Mutations in a minibinder directed at cysteine dioxygenase

A tryptophan on a loop of cysteine dioxygenase is the most distinctive residue of the site examined here, which also includes several arginines and a strand rich in aliphatic side chains. The binder is a 68-residue protein that meets this target with four strands and a C-terminal loop. All structures and outcomes are predicted computationally, not measured by experiment.

Target sequence: MHERVLAWLSRRVAETRSPDVVIGGVESPYLLRWWLIPRNPVCNLYLHLFLRSDDDRALHDHPWWNVSWLLKGAYTEHTIAAGGVHMRTVREAGAVKARRAGTAHRIELHAGPCWTLFVTGPRLRDWGFHCPQGWRHWRDFTNPLDGGRTVGRGCADDDRGGAASPTGAGHDH

Starting binder sequence: GKYIVSVIPADIDGDGKPDLLIVLIKDENDPDDRFTVILFRVTHDNGKVKVTFVDRITVRRDPDDHPV

Predicted complex (target, then binder):
Amino acid sequence: MHERVLAWLSRRVAETRSPDVVIGGVESPYLLRWWLIPRNPVCNLYLHLFLRSDDDRALHDHPWWNVSWLLKGAYTEHTIAAGGVHMRTVREAGAVKARRAGTAHRIELHAGPCWTLFVTGPRLRDWGFHCPQGWRHWRDFTNPLDGGRTVGRGCADDDRGGAASPTGAGHDH
Amino acid sequence: GKYIVSVIPADIDGDGKPDLLIVLIKDENDPDDRFTVILFRVTHDNGKVKVTFVDRITVRRDPDDHPV
Repeated sequence: MHERVLAWLSRRVAETRSPDVVIGGVESPYLLRWWLIPRNPVCNLYLHLFLRSDDDRALHDHPWWNVSWLLKGAYTEHTIAAGGVHMRTVREAGAVKARRAGTAHRIELHAGPCWTLFVTGPRLRDWGFHCPQGWRHWRDFTNPLDGGRTVGRGCADDDRGGAASPTGAGHDH
Repeated sequence: GKYIVSVIPADIDGDGKPDLLIVLIKDENDPDDRFTVILFRVTHDNGKVKVTFVDRITVRRDPDDHPV
């Protein structure tokens, strides 16, 4: 089933027009998104191509409930269970997963890219990232200059952002 | 000038040969920080590879979020 769905979506969409959204920066894109219906406030349907793991991001949540159907590839989904327990679940092509908006997760690709069909409901909350110091709104985690397509400060708490110069004090400020 | 930032081959049918090439292009002098996405179809016929232009879109700065 999922193989025929991807073949059909490919012929009608991925092979006929460019993706509508590129996430993760143009130098190392993470996610390509095609809008399968006109975007609307009730329900959206996306074709996704995941190109790499989002290793530069913390676990994130969503502004809406969502359903993901893995059409090709395999990945490990990272989630946080009750009591703060880090869970890892392997998902393979054919897998379907529904998530509440508030569920925090991150995707780690195995050997290659993943194609998914992604359904969202209406926007009912803000979304963001689950940092060690607490929840961080997407505007505070990502680059505000590109609408959140790339990582900005991430989980960092200060203005240093990176490793200090080995030559000492004053070079970082 | 314009320059190619990424070339993304994609294999949809799993035969190990890419069916698509997705090319990302940036103009270093664009004040709006736009980029262009070009889609090519790749077909394999009698051992020959044919690359066909399909589509181009210029992506603008967008104030709306794009949740992952």

Each trial is compared with the parent sequence, meaning the best design up to that point. Residues belong to the binder unless identified as the target's.

Trial 1. Asp11→Ser in a loop and Val54→Leu in strand 4 together rank lower than the parent sequence. In the parent, Asp11 forms a salt bridge and a backbone hydrogen bond with target Lys72, while Val54 rests against target Thr16. The variant cannot be placed reliably on the target, so its contacts offer no explanation, and neither mutation is kept.

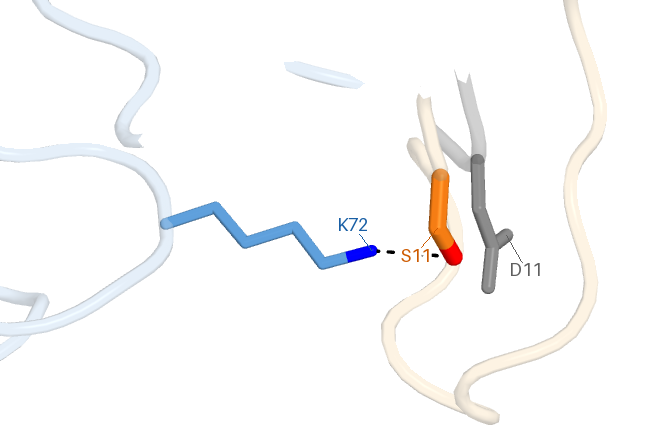
Asp11→Ser beside target Lys72, with the old side chain in gray, the new one in orange and the target residue in blue. Throughout, dashed lines are the polar contacts of just the one model drawn; the discussion ignores those that don't recur across predictions.

Trial 2. Ile57→Lys in strand 4 is predicted to strengthen binding greatly. Isoleucine only lies against target Ser18. Lysine keeps that contact, hydrogen bonds to the same residue's backbone and forms a salt bridge with target Asp20. These polar interactions probably outweigh both the nearby positive charge of target Arg17 and some lost contacts in the binder's C-terminal loop. Lys57 is carried forward.

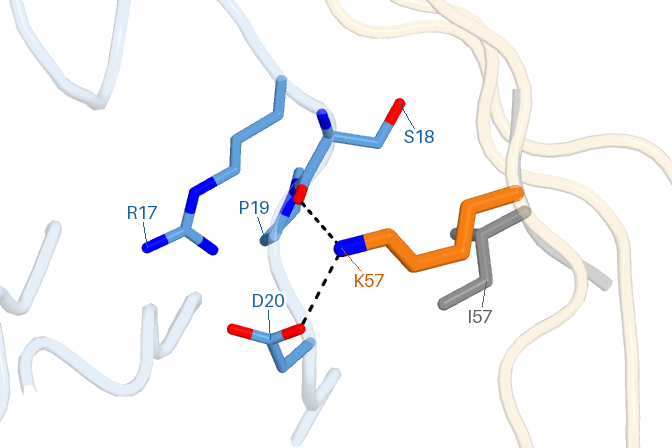
Ile57→Lys with target Arg17, Ser18, Pro19 and Asp20.

Trial 3. With Arg61→Ser and His66→Pro, both in the C-terminal loop, predicted binding is improved. Arg61 touches target Gly147, whereas serine only grazes the surface. Pro66 sits against target Pro63, Trp64 and Trp127 as histidine does, and trades a hydrogen bond to target Trp127 for a backbone one to target Arg33. A nonpolar ring may suit this aromatic patch, although the two effects cannot be separated. Both mutations are retained.

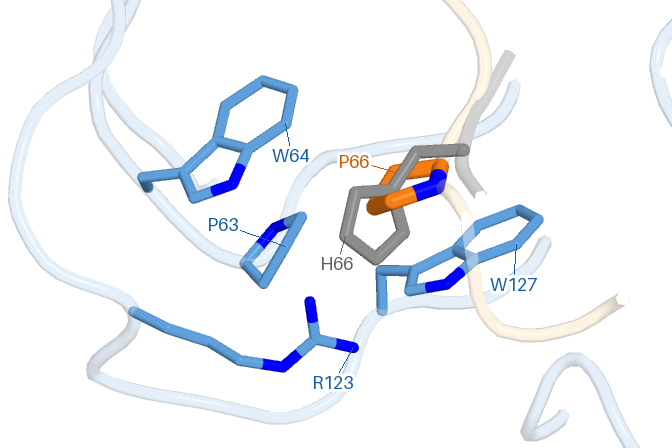
His66→Pro with target Pro63, Trp64, Arg123 and Trp127.

Trial 4. Leu24→Val in strand 2, combined with the reversion Ser61→Arg, is computed to be unfavorable. Leucine reaches target Val22, Val26 and Pro29, but the shorter valine makes no lasting contact, and Ser6 loses its hydrogen bonds to the target backbone. Arg61 lies against target Asp146 and Arg149. Lost hydrophobic packing is a plausible cause, though the arginine may contribute. The parent sequence stands.

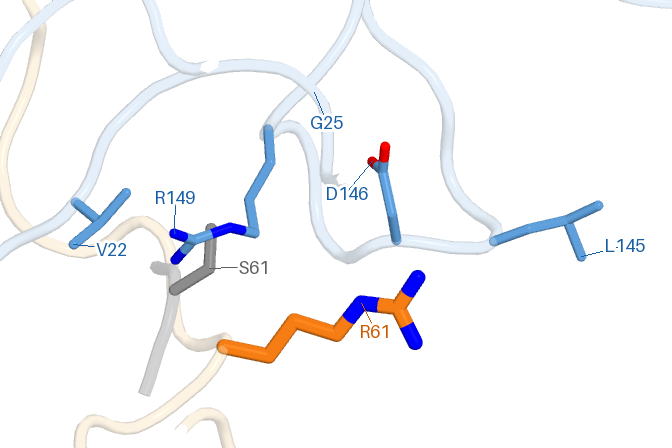
Ser61→Arg with target Val22, Gly25, Asp146 and Arg149.

Trial 5. Asp55→Pro in strand 4 and Pro66→Asp give a much poorer predicted binder, which is set aside. In the parent, Asp55 touches target Arg17 and hydrogen bonds with target Ser18. No dependable model of the variant complex emerges. Proline lacks a backbone NH and could disturb the strand, while aspartate could be ill suited to the target tryptophans beside position 66.

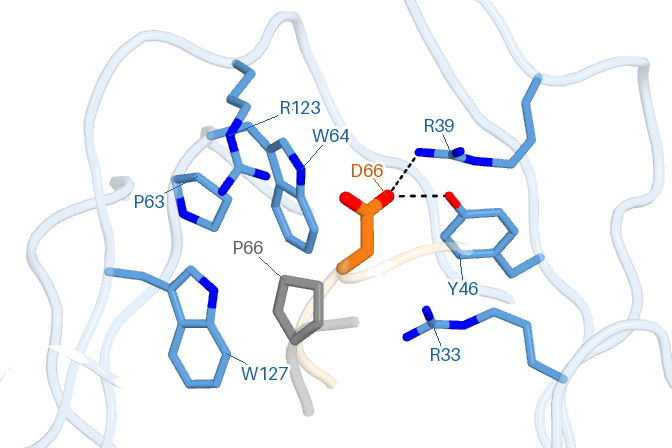
Pro66→Asp with target Arg33, Pro63, Trp64 and Trp127.

Trial 6. Leu24→Phe, together with Val37→Phe in strand 3, ranks far lower. Phe24 keeps target Pro29 and reaches target Leu32, but leaves target Val22 and Val26. Phe37 gains contact with target Val22 while losing the backbone hydrogen bond to target Ser18. The ring at position 37 may be too bulky for close backbone pairing, but its effect is not isolated. Both mutations are dropped.

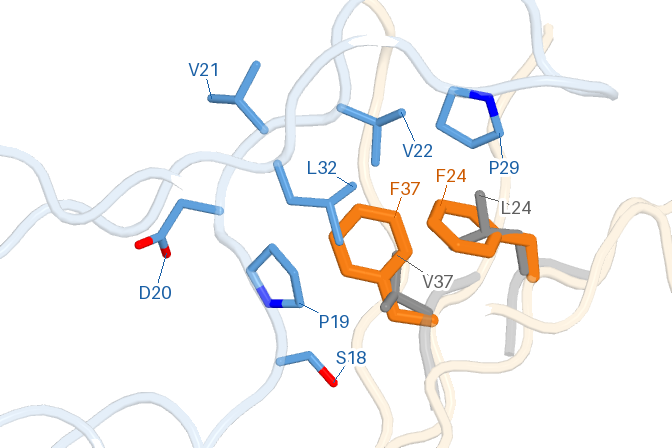
Val37→Phe and Leu24→Phe with target Ser18, Pro19, Val22, Pro29 and Leu32.

Trial 7. Asp55→Gly and the loop mutation Asp64→Leu are predicted to weaken binding greatly. Gly55 retains only the main-chain hydrogen bond to target Ser18. Asp64 forms a salt bridge with target Arg123 and hydrogen bonds with target Trp127 and Trp138, whereas leucine merely leans on the last of these. Removing either carboxylate could account for the decline, and both aspartates stay.

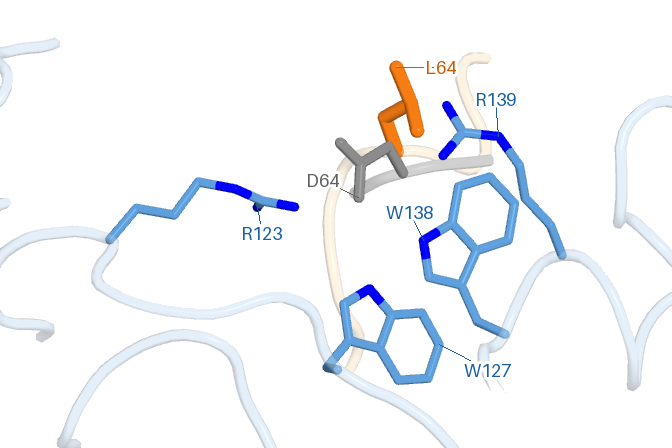
Asp64→Leu with target Arg123, Trp127, Trp138 and Arg139.

Trial 8. Pro63→Leu in the C-terminal loop leaves predicted binding essentially unchanged. Proline contacts target Trp138, Gly147 and Gly148, of which leucine keeps only Gly147. The salt bridge from Asp64 to target Arg123 disappears and one from Arg41 to target Glu15 appears, perhaps in compensation. The mutation is not adopted.

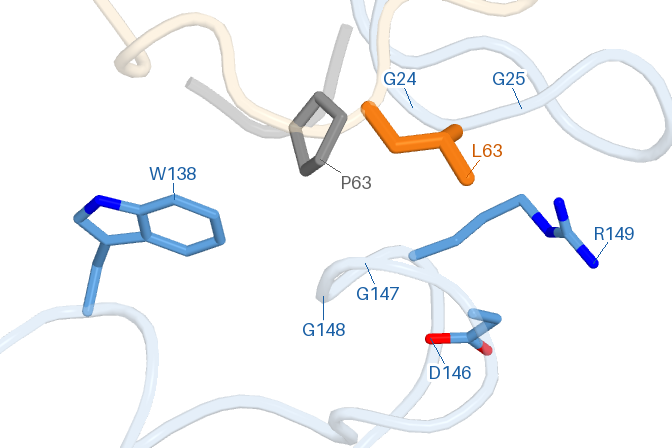
Pro63→Leu with target Trp138, Gly147, Gly148 and Arg149.

Trial 9. The loop mutation Asp33→Gly is computed to be neutral. Aspartate only brushes target Arg149, and glycine has no persistent partner, suggesting that this position adds little to the interface. The parent sequence is kept.

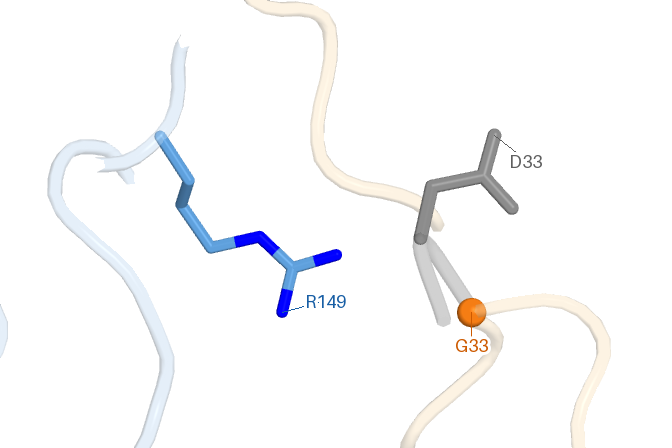
Asp33→Gly with target Arg149.

Trial 10. Lys57→Glu sharply reduces predicted binding. Glutamate still touches target Ser18 but loses the hydrogen bond to its backbone and the salt bridge with target Asp20. The backbone bond from Val37 to target Ser18 also goes. This single charge reversal suggests that position 57 responds more to target Asp20 than to target Arg17. Lysine remains.

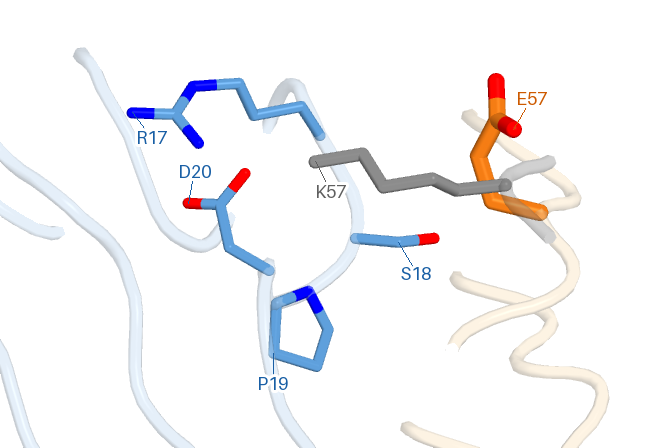
Lys57→Glu with target Arg17, Ser18, Pro19 and Asp20.

Trial 11. Ala10→Ile in strand 1 and Ser61→Glu yield a better predicted binder. Isoleucine settles against target Leu49 and Trp115, which alanine scarcely reaches. Glutamate contacts target Val26 and Arg149, bringing a negative charge near a positive one. Fuller hydrophobic packing, charge complementarity or both may explain the gain, which comes despite Asp11 losing its bonds to target Lys72. Both mutations enter the parent sequence.

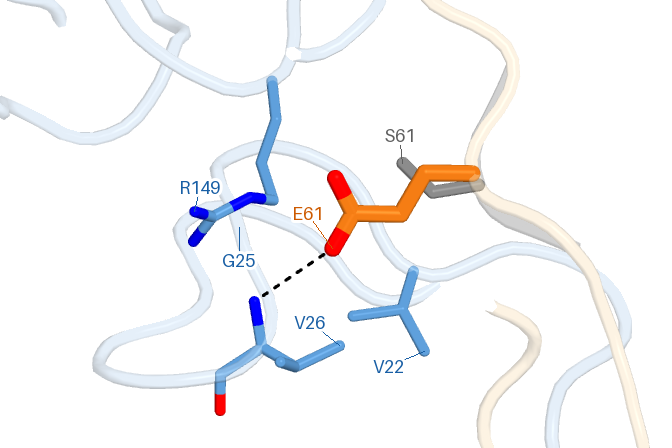
Ser61→Glu with target Val22, Gly25, Val26 and Arg149.

Trial 12. Phe35→Tyr in strand 3 with Val59→Gly in strand 4 ranks higher. Tyrosine preserves the ring's contacts with target Val22 and Val26 and adds a hydrogen bond to the backbone of target Val22. Glycine gives up only a marginal contact with target Asp20. The new hydroxyl is an attractive explanation, but an effect of glycine on the chain cannot be excluded. Both are carried forward.

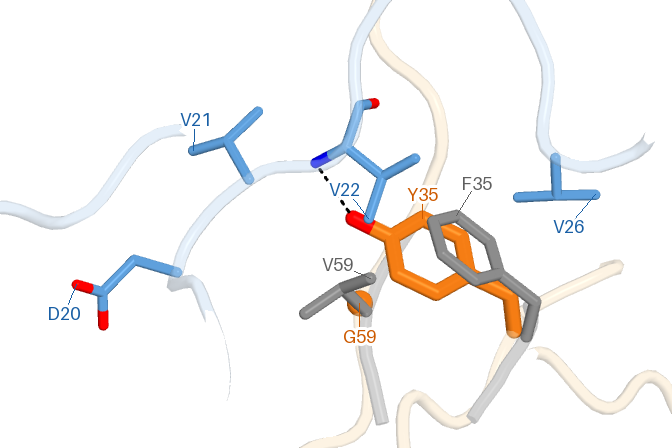
Phe35→Tyr and Val59→Gly with target Asp20, Val21, Val22 and Val26.

Trial 13. Ser6→Phe in strand 1 and Asp65→Ile in the C-terminal loop are computed to be strongly unfavorable. Phe6 touches target Val22 and Pro29 but forfeits serine's hydrogen bond to the backbone of target Val26, and Tyr35 loses its hydrogen bond too. Residue 65 contacts target Ile23 in either form, so crowding by Phe6 seems the likelier cause. Neither mutation is retained.

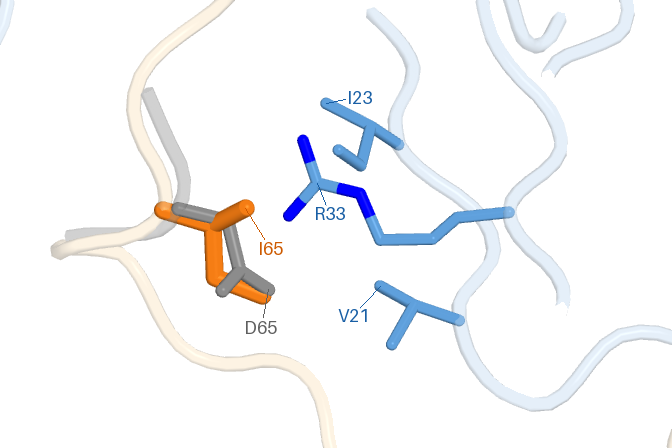
Asp65→Ile with target Val21, Ile23 and Arg33.

Trial 14. Ile38→Val in strand 3 and Pro66→Leu rank about level with the parent sequence, which is kept. Residue 38 hardly meets target Ser18 before or after. Leu66 stays on target Trp127 and exchanges target Pro63 and Trp64 for target Ile23, while Pro67 and Val68 lose some contacts. Position 66 apparently tolerates another nonpolar side chain.

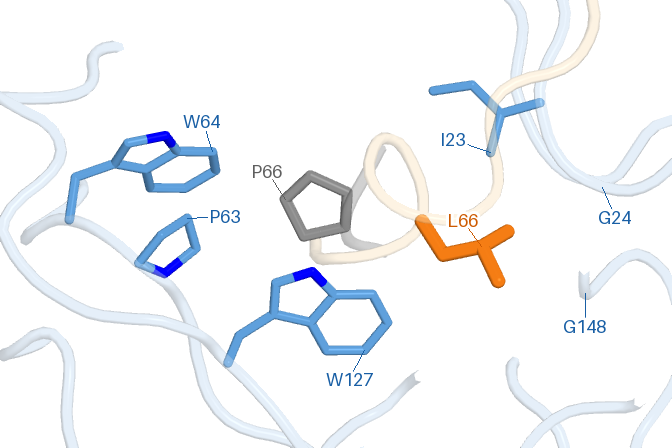
Pro66→Leu with target Ile23, Pro63, Trp64 and Trp127.

Trial 15. With Lys26→Leu in strand 2 and Val37→Gly, predicted binding is reduced. Either residue at position 26 touches target Val26. Gly37 keeps the backbone hydrogen bond to target Ser18 but loses valine's packing against target Ser18 and Pro19, and the Tyr35 hydrogen bond is again absent. The missing valine side chain is the more probable cause. Both mutations are discarded.

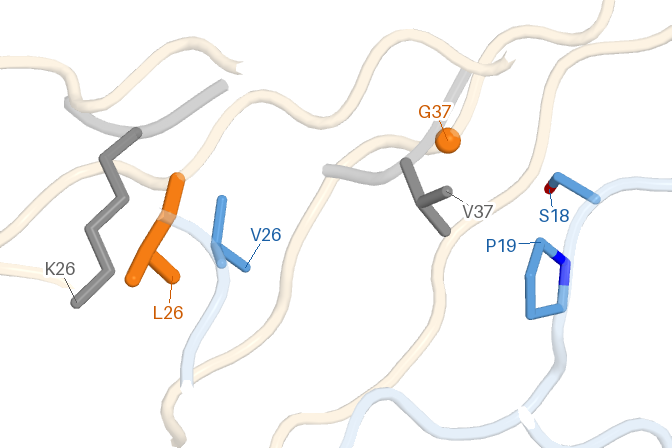
Val37→Gly and Lys26→Leu with target Ser18, Pro19 and Val26.

Trial 16. Asp55→Ile and Asp64→Glu make a far poorer predicted binder. Ile55 still lies against target Arg17 but has no hydrogen bonds to target Ser18, and Val37 loses its bond there as well. The longer Glu64 pairs with target Arg139 in place of target Arg123 and no longer hydrogen bonds to target Trp127 or Trp138. Aspartate's short, polar side chain may matter at either position, and the parent sequence stands.

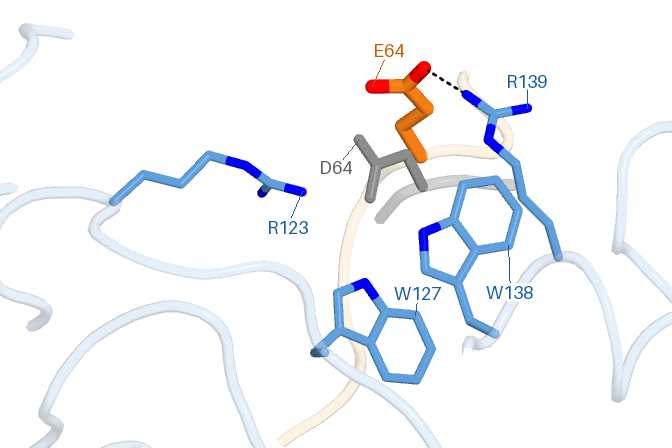
Asp64→Glu with target Arg123, Trp127, Trp138 and Arg139.

Trial 17. Leu24→Tyr has no appreciable effect on predicted binding and is not adopted. Tyrosine keeps leucine's contacts with target Val22, Val26 and Pro29 and adds target Leu32, a gain possibly offset by loss of the Tyr35 hydrogen bond. An aromatic ring can evidently fit here, which points indirectly to Phe37 as the larger problem in trial 6.

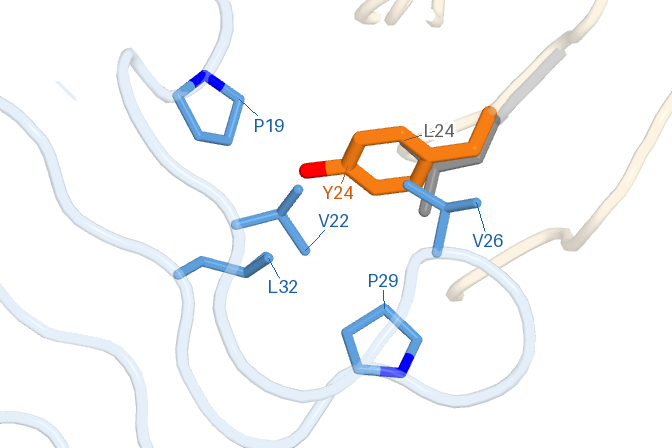
Leu24→Tyr with target Val22, Val26, Pro29 and Leu32.

Trial 18. Lys57→Arg with Asp65→Tyr ranks about the same as the parent sequence. Arginine replaces lysine's salt bridge and its contacts at target Ser18 with hydrogen bonds to the backbone of target Pro19 and Asp20. Tyr65 keeps target Ile23 and also reaches target Val21. Either long, basic side chain seems acceptable at position 57, though the mutations could mask each other. Neither is carried forward.

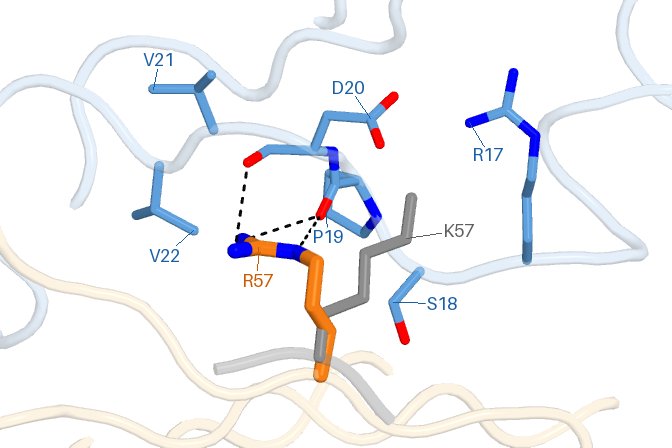
Lys57→Arg with target Arg17, Ser18, Pro19 and Asp20.

The best design overall is that of trial 12, which ranks far above the starting binder and has a confidently predicted interface. It differs from the start by Ala10→Ile, Phe35→Tyr, Ile57→Lys, Val59→Gly, Arg61→Glu and His66→Pro.

Final binder sequence: GKYIVSVIPIDIDGDGKPDLLIVLIKDENDPDDRYTVILFRVTHDNGKVKVTFVDRKTGREDPDDPPV

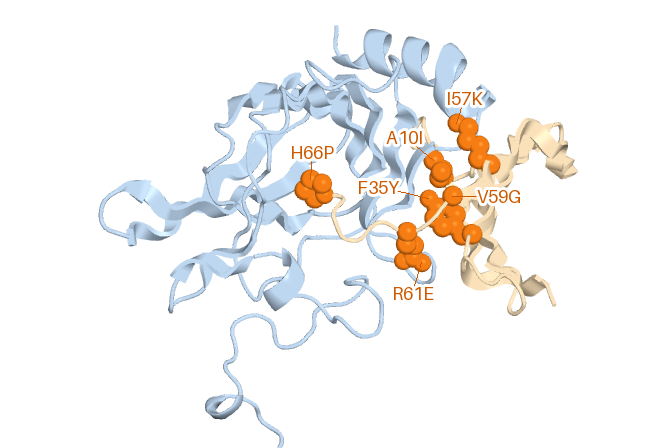
The whole final complex, with the target in pale blue, the binder in pale orange and side chains that differ from the start as orange spheres.

Taken together, the predictions favor a binder that hydrogen bonds closely along target Arg17 to Asp20. This calls for a compact valine at position 37, aspartate at 55 and a basic residue at 57, where lysine is the only improvement traced to a single mutation. Around target Val22, Val26 and Pro29, they favor leucine or tyrosine at 24, with Ser6 and Tyr35 offering hydroxyls to the target backbone. Isoleucine at 10 covers target Leu49 and Trp115.

In the C-terminal loop, the models prefer glutamate at 61 beside target Arg149, aspartate at 64 among target Arg123, Trp127 and Trp138, and a nonpolar residue at 66 against target Trp127. They most clearly disfavor an acidic residue at 57. They also argue against replacing Asp55 or Asp64, placing a bulky ring at 6 or 37, and shortening the side chain at 24 or 37, although these cautions, like most of the preferences, rest on paired mutations.